A nanobody against the response regulator MtrA

MtrA is a DNA-binding response regulator from a bacterial two-component signalling system. The site in question was a largely helical surface, rich in charged side chains, with adjoining loops and strands. All structures and shifts in binding described here were computed from predicted interfaces, not measured.

Target sequence: MQPKILVVDDDPAINEMLTIVLEAEGFDTSSVQDGAEAVEAFHTYDPDLVLLDLMLPGVNGIDICREIRRTSAVPIVMLTAKTDTVDVVLGLESGADDYITKPFKPKELIARIRARLRRVDDEPAEVLKIGDLTIDVPQHMVSRGDEEIALTPLEFDLLLEMARKPNQVHTRDELLETVWGYRNASDTRLVNVHVQRLRSKIELDPEHPEIILTVRGLGYKTGKPGV

Starting nanobody: QVKLEESGGGSVQAGGSLRLSCAASGHILGILSMGWFRQVPGKEREGVARIYIYSGRTWYADSVRDRFTISQDNAKNTVYLQMNSLKLEDTAIYYCTLRQLSGDDDDELYDVWGQGTQVTVSS

A model of the two together, with the target as the first chain:
């Protein structure tokens, strides 16, 4: 089944170009130019990933992101102007997984989309324990006892990357490469925001984390496996 | 320069209800949580309720559990504290708090505090 990509951008040239590029790469595509229709289109189309322009006329793209994330873990990649803007941080805090600056190269866009789409591989059975959490890798499920903790695919990958190498320091640049797929000069805010999002879901007390620990000046780590 | 604007305080008879609100504005980075502390003059501040903005998880002090409810309006960066079945001992100055990233690469968190609003419960 071809992965389904919803494109939300008011520029008809961007929508046309994205449709052509994505379909040539084996994706099914639906586009929406009117941001007011985006959330309904999301529920109707049921996409595997959303490309979302934050700068939509009349509708706040961050609000669209927040509304979709309220009920769905589907990857959301923002399309934004290249700047060190508050809008990027607000989009990430509202649930976006990543962002791509305009103008973008089609091959870079495709690489980011493929990195965000969950591969359905037949991975070796692996169950990790970290703190009081159980990570079931084949099922992409995290639990505490009988309680399932719902993570987005990127939140899961971030936790898993650190949990596979417990008590080792992971620099923000390393996590950007291994989890987001960035090669060089990267926005460490992606890591910091996602760690805070992850802590809010998995830590018993996010104010005093015991699972994902900050290593001041260096990065993050998970502790050793619990009992 | 995050600013917190509190409202909803006042006087009420025991058994009554009040609703506090706190709106955040200004230069916002990563918000971990928002909530309330309260302080009776001459005593230390104590935590009342907190909500973690992204996940929606809540925390309550034992003394207010089941009587107070914290909620959020994501579109307005605003949190509300619904205080029901108020008791004389709930009389205090209520301070809204927000815990945010400091903007440093070390993932430091810092608290922003509101100016406080008086809640007075009478018999």
């Amino acid at each position: 089944m071809q992965p389904k990509i919803l494109v939300v951008d008011d520029d008809p040239a961007i929508n046309e170009m994205l449709t052509i590029v994505l379909e040539a790469e084996g994706f099914d595509t639906s586009s929406v130019q009117d941001g007011a229709e985006a959330v309904e289109a999301f529920h109707t189309y049921d996409p595997d990933l959303v490309l979302l322009d934050l700068m939509l006329p009349g509708v706040n793209g961050i609000d669209i992101c927040r509304e979709i994330r309220r009920t769905s873990a589907v990857p959301i990649v923002m399309l934004t102007a290249k700047t060190d803007t508050v809008d990027v941080v607000l989009g990430l805090e509202s649930g976006a997984d990543d962002y791509i600056t305009k103008p973008f190269k089609p091959k870079e866009l495709i690489a980011r989309i493929r990195a965000r789409l969950r591969r359905v591989d037949d991975e070796p059975a692996e169950v990790l324990k970290i703190g009081d959490l159980t990570i079931d890798v084949p099922q992409h499920m995290v639990s505490r006892g009988d309680e399932e903790i719902a993570l987005t695919p990127l939140e899961f990958d971030l936790l898993l990357e650190m949990a596979r190498k417990p008590n080792q320091v992971h620099t923000r640049d390393e996590l950007l490469e291994t989890v987001w797929g960035y090669r060089n000069a990267s926005d460490t805010r992606l890591v910091n925001v996602h760690v805070q999002r992850l802590r809010s879901k998995i830590e018993l007390d996010p104010e005093h984390p015991e699972i994902i620990l900050t290593v001041r000046g260096l990065g993050y780590k998970t502790g050793k496996p619990g009992v | 320069q995050v600013k917190l604007e509190e409202s909803g305080g006042g006087s009420v008879q025991a058994g009554g209800s009040l609703r506090l609100s706190c709106a955040a504005s200004g230069h916002i980075l990563g918000i971990l949580s928002m909530g309330w502390f309260r302080q009776v003059p001459g005593k230390e501040r104590e935590g009342v309720a907190r909500i973690y903005i992204y996940s929606g998880r809540t925390w309550y002090a034992d003394s207010v559990r089941d009587r107070f409810t914290i909620s959020q309006d994501n579109a307005k960066n605003t949190v509300y504290l619904q205080m029901n079945s108020l008791k004389l001992e709930d009389t205090a100055i209520y301070y809204c708090t927000l815990r945010q990233l400091s903007g440093d690469d070390d993932d430091e968190l810092y608290d922003v505090w509101g100016q406080g609003t008086q809640v007075t419960v009478s018999s």

Residues are numbered sequentially along each chain, not by an antibody scheme. Every swap was made in the current lead, the best design up to that point, and compared with it.

The first round changed glycine 30 to phenylalanine in CDR1, where only the backbone had engaged the target, hydrogen bonding to Glu93. Predicted binding was improved, and the swap was kept. The new ring lay against MtrA's Glu93, Val193, Gln196 and Arg197, probably covering surface that glycine had left bare.

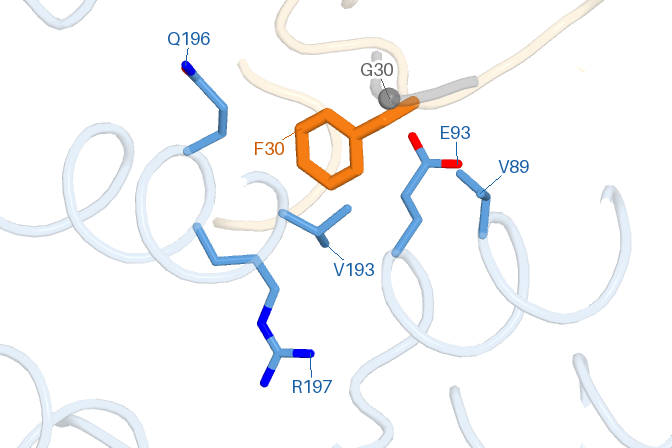
Glycine 30 to phenylalanine near Glu93, Val193, Gln196 and Arg197, with the old residue gray, the new one orange and the target's residues blue. Throughout, dashed lines are the polar contacts of just the one model drawn; the text goes by what most predictions agree on, which may be fewer bonds.

Next came aspartate 107 to leucine in CDR3. The aspartate had hydrogen bonded to the target's Thr214 and Tyr220 and rested against the latter. Predicted affinity fell. Leucine touched MtrA's Asn192 instead, and its hydrocarbon side chain could replace neither bond, a likely cost in this polar patch.

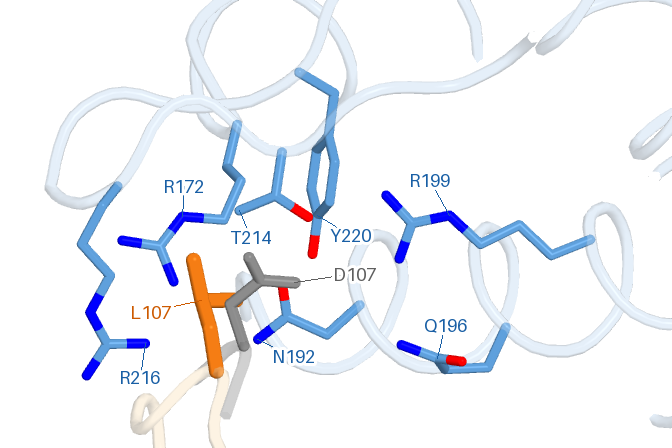
Aspartate 107 to leucine, with target Asn192, Arg199, Thr214 and Tyr220.

In CDR2, the swap of tyrosine 52 to arginine removed a ring that lay on the target's Pro206 and Glu207 and hydrogen bonded to the glutamate. The design ranked far lower. No reliable pose emerged, but the flat ring may have fitted this loop in a way a flexible, charged chain could not.

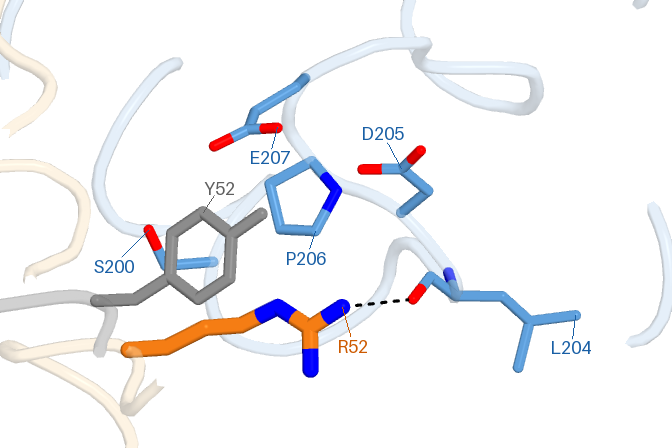
Tyrosine 52 to arginine, with target Asp205, Pro206 and Glu207.

Another round took aspartate 107 to glutamine, again replacing the partner of MtrA's Thr214 and Tyr220. Predicted binding was reduced. Glutamine still bonded to Tyr220 and touched Asn192, but lost Thr214. Both replacements were longer than aspartate and uncharged, suggesting a preference for a short acid near the target's Arg199.

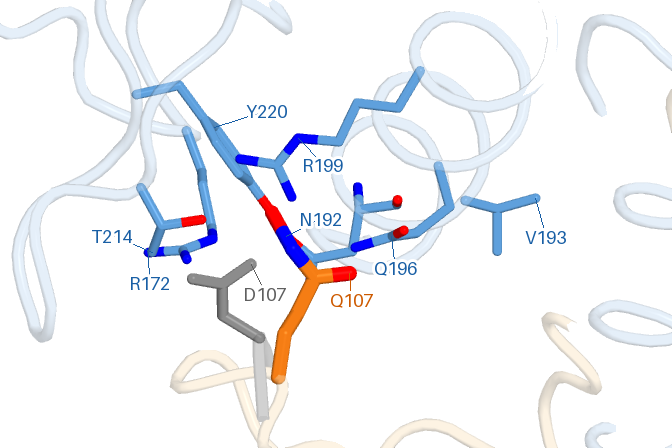
Aspartate 107 to glutamine, with target Asn192, Arg199, Thr214 and Tyr220.

Changing tyrosine 54 to phenylalanine removed one hydroxyl from CDR2. The tyrosine had hydrogen bonded to the target's Glu155 and Arg197 and pressed against both, as well as Lys201. Predicted affinity fell sharply. Phenylalanine still touched Arg197 and Lys201 and reached Gly95, but both bonds were gone, pointing to the hydroxyl as an anchor.

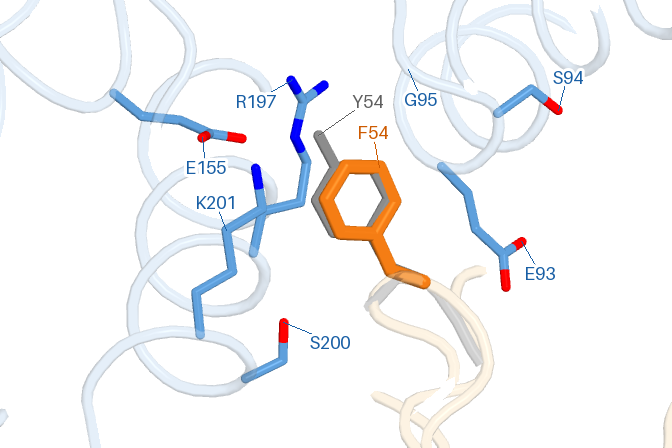
Tyrosine 54 to phenylalanine, with target Gly95, Glu155, Arg197 and Lys201.

Next door, serine 55 to arginine replaced a residue that sat against MtrA's Ser200 and hydrogen bonded to its backbone. This variant ranked much lower. Its pose was uncertain, though a long cation might plausibly have been crowded so near the target's main chain and Lys201.

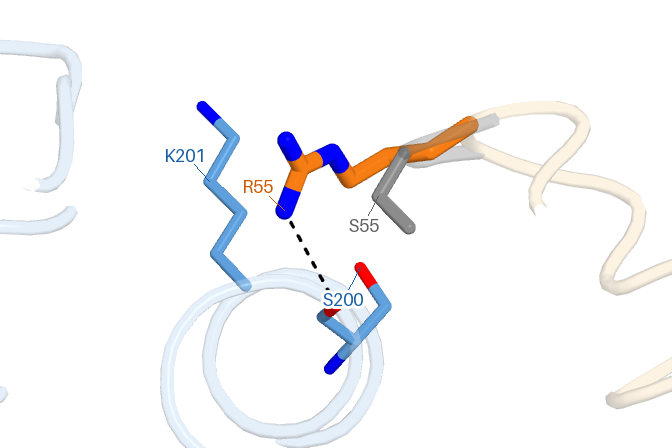
Serine 55 to arginine, with target Ser200 and Lys201.

The swap of arginine 99 to alanine shortened a CDR3 residue that lay against the target's Glu207 and formed a salt bridge with it. Predicted affinity rose, making this the current lead. Alanine only grazed Glu207, and the binder's Tyr52 lost its hydrogen bond there. However, the binder's Leu32 now settled on Pro206 and Glu207, and its Leu109 on Glu207. Removing the arginine apparently allowed closer packing that was worth more than the salt bridge.

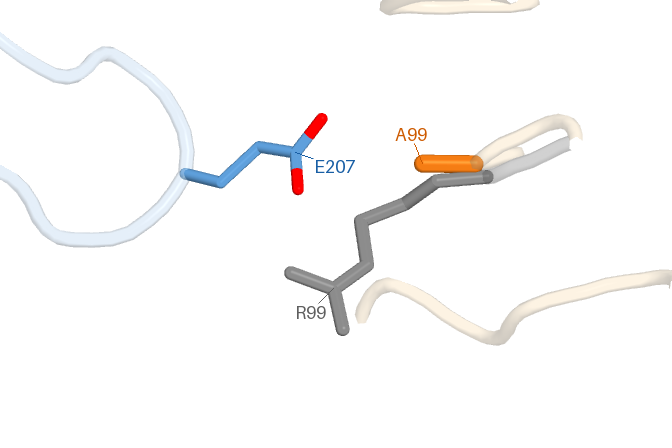
Arginine 99 to alanine, with target Glu207.

Then came leucine 32 to tyrosine, enlarging the CDR1 residue that had just met MtrA's Pro206 and Glu207. Predicted binding was greatly reduced. Tyrosine kept both contacts and added hydrogen bonds to the backbone of the target's Gln196 and Ser200, while the binder's Phe30 lost touch with Arg197. The contacts did not explain so large a loss, although the ring's bulk may have strained the fit.

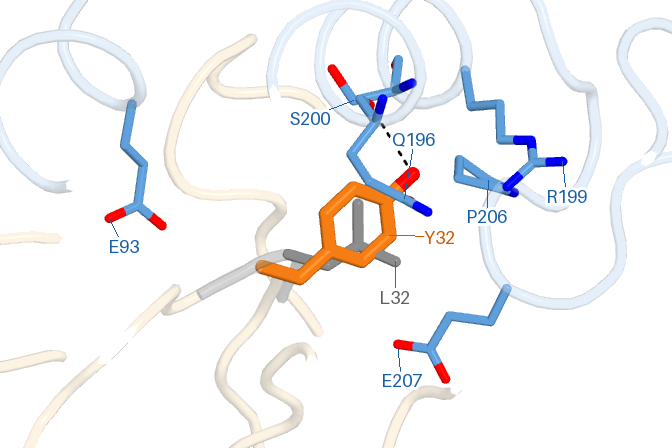
Leucine 32 to tyrosine, with target Gln196, Ser200, Pro206 and Glu207.

With tyrosine 54 to glutamine, an amide replaced the side chain that bonded to the target's Glu155 and Arg197 and leaned on Lys201. Predicted affinity was far lower, and the complex could not be modelled with confidence. Polarity alone seemed insufficient, perhaps because glutamine lacked the rigid reach that positioned tyrosine's hydroxyl.

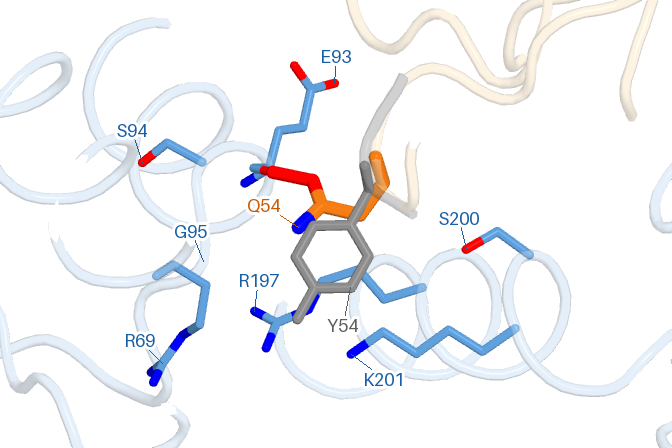
Tyrosine 54 to glutamine, with target Glu93, Arg197 and Lys201.

In CDR3, aspartate 105 to serine altered a residue whose backbone hydrogen bonded to MtrA's Arg172. Predicted binding was essentially unchanged, and the lead kept its aspartate. Serine merely brushed the target's Arg172 and Asn192, so this position probably contributed little.

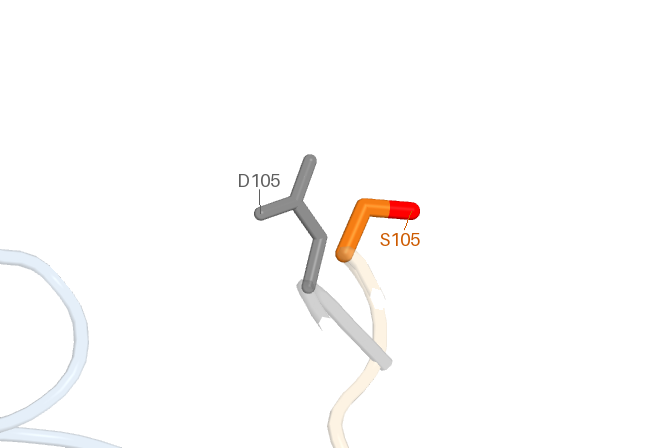
Aspartate 105 to serine, with no target residue close enough to be drawn.

The following round changed isoleucine 53 to asparagine, at a CDR2 position in only faint contact with the target's Glu93. The design ranked lower. Asparagine found no lasting partner, and the neighbouring binder residue Tyr54 stopped packing against MtrA's Glu155. The isoleucine may have helped hold the loop in shape.

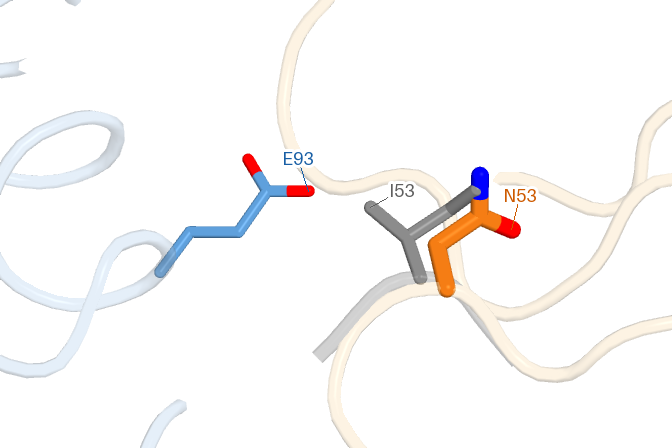
Isoleucine 53 to asparagine, with target Glu93.

Two CDR3 swaps were then made together, glutamine 100 to arginine and aspartate 111 to lysine. Neither original residue had touched the target consistently. Predicted affinity was higher, and both entered the current lead. Lys111 formed a salt bridge with MtrA's Glu207, while Arg100 stayed without a steady partner. CDR1 contacts shifted too: Leu29 met the target's Val86, Val89 and Leu90, and Phe30 gave up its packing on Glu93, Val193 and Gln196. Better charge matching may have helped, but neither swap was tested alone, so the credit belonged to the pair.

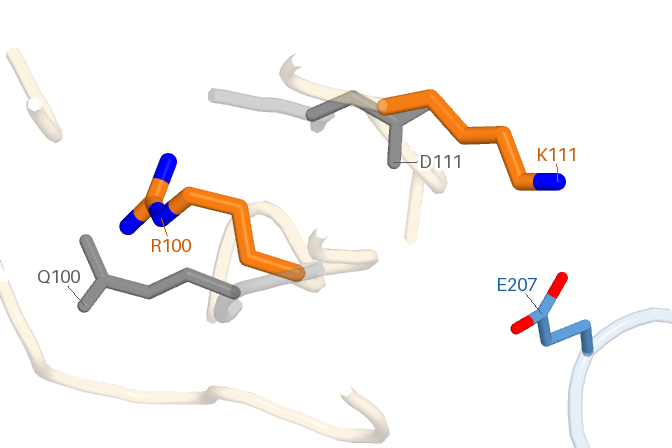
Glutamine 100 to arginine and aspartate 111 to lysine, with target Glu207.

Also in CDR3, leucine 109 to arginine put a positive charge in place of a side chain resting on the target's Glu207. Predicted affinity dropped steeply, and no dependable pose was found. With the binder's Arg50 and Lys111 already paired to that glutamate, another cation may have brought repulsion while sacrificing nonpolar packing.

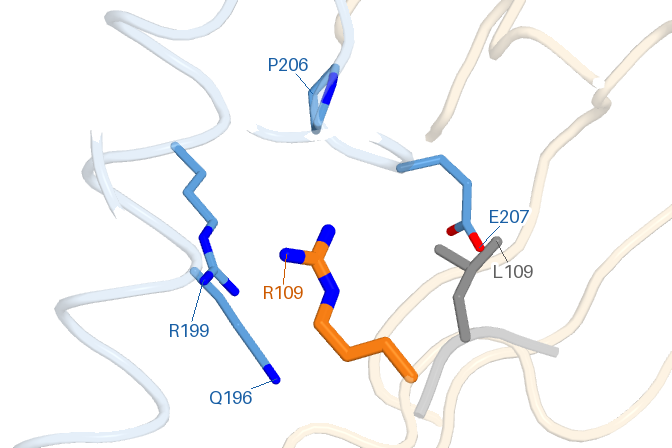
Leucine 109 to arginine, with target Gln196, Arg199, Pro206 and Glu207.

The swap of leucine 29 to methionine changed the CDR1 residue lying on MtrA's Val86, Val89 and Leu90. The design ranked about level with the current lead, which kept leucine. Methionine touched the same residues, suggesting that this hydrophobic patch accepted either side chain.

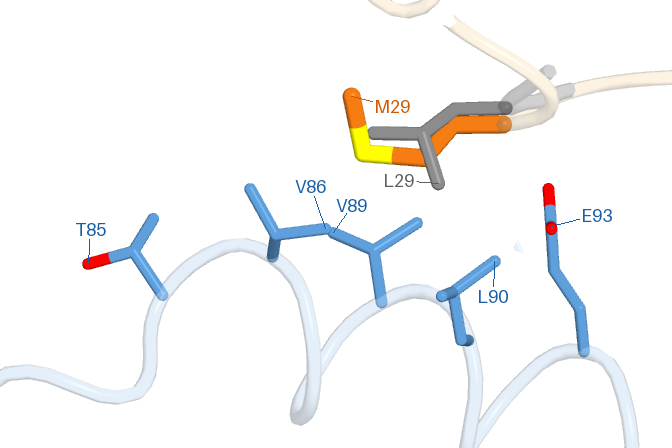
Leucine 29 to methionine, with target Val86, Val89 and Leu90.

The change of tyrosine 54 to leucine replaced the ring that bonded to the target's Glu155 and Arg197 and lay against Arg197 and Lys201. Predicted binding was reduced. Leucine touched Glu93, Gln196 and Arg197 but made neither bond. New hydrogen bonds from the binder's Ser55 to MtrA's Ser200 may have softened the loss. All three replacements pointed to the value of tyrosine's precisely placed hydroxyl.

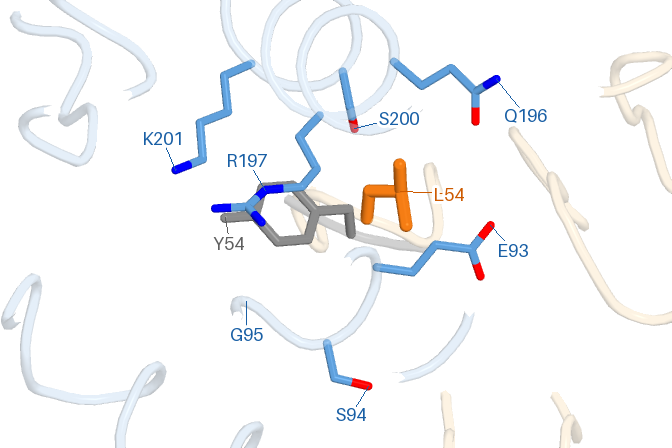
Tyrosine 54 to leucine, with target Glu93, Gln196, Arg197 and Lys201.

The best design overall carried four swaps: glycine 30 to phenylalanine, arginine 99 to alanine, glutamine 100 to arginine and aspartate 111 to lysine. It ranked far higher than the starting nanobody, and its interface was predicted with confidence.

Final nanobody: QVKLEESGGGSVQAGGSLRLSCAASGHILFILSMGWFRQVPGKEREGVARIYIYSGRTWYADSVRDRFTISQDNAKNTVYLQMNSLKLEDTAIYYCTLARLSGDDDDELYKVWGQGTQVTVSS

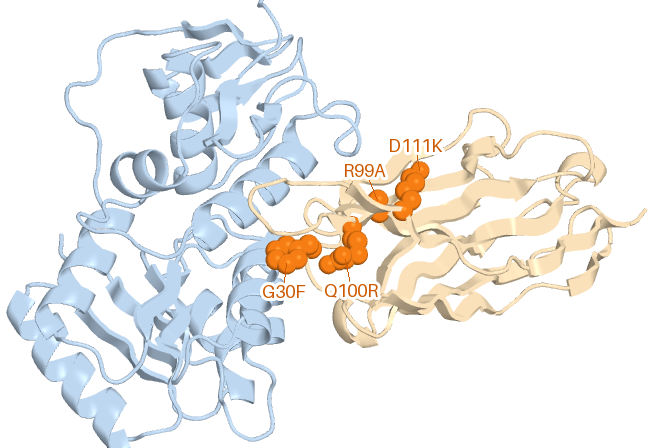
The final complex, with the target pale blue, the binder pale orange and the side chains that differ from the start as orange spheres.

The predictions favored a binder anchored by Tyr54 at the target's Glu155 and Arg197, with a small Ser55 against Ser200, Ile53 in support and a short acid at 107 near Arg199 and Thr214. Around MtrA's Pro206 and Glu207 they favored close packing by Tyr52, Leu32 and Leu109, room left by Ala99, and Lys111, introduced with Arg100, as a salt-bridge partner. In CDR1 they preferred phenylalanine to glycine at 30 and accepted leucine or methionine at 29 on the hydrophobic patch, while position 105 in CDR3 tolerated serine. They argued against replacing Tyr54 or Asp107, putting a bulky ring at 32, or placing arginine at 52, 55, 99 or 109, even where an acidic target residue lay close by.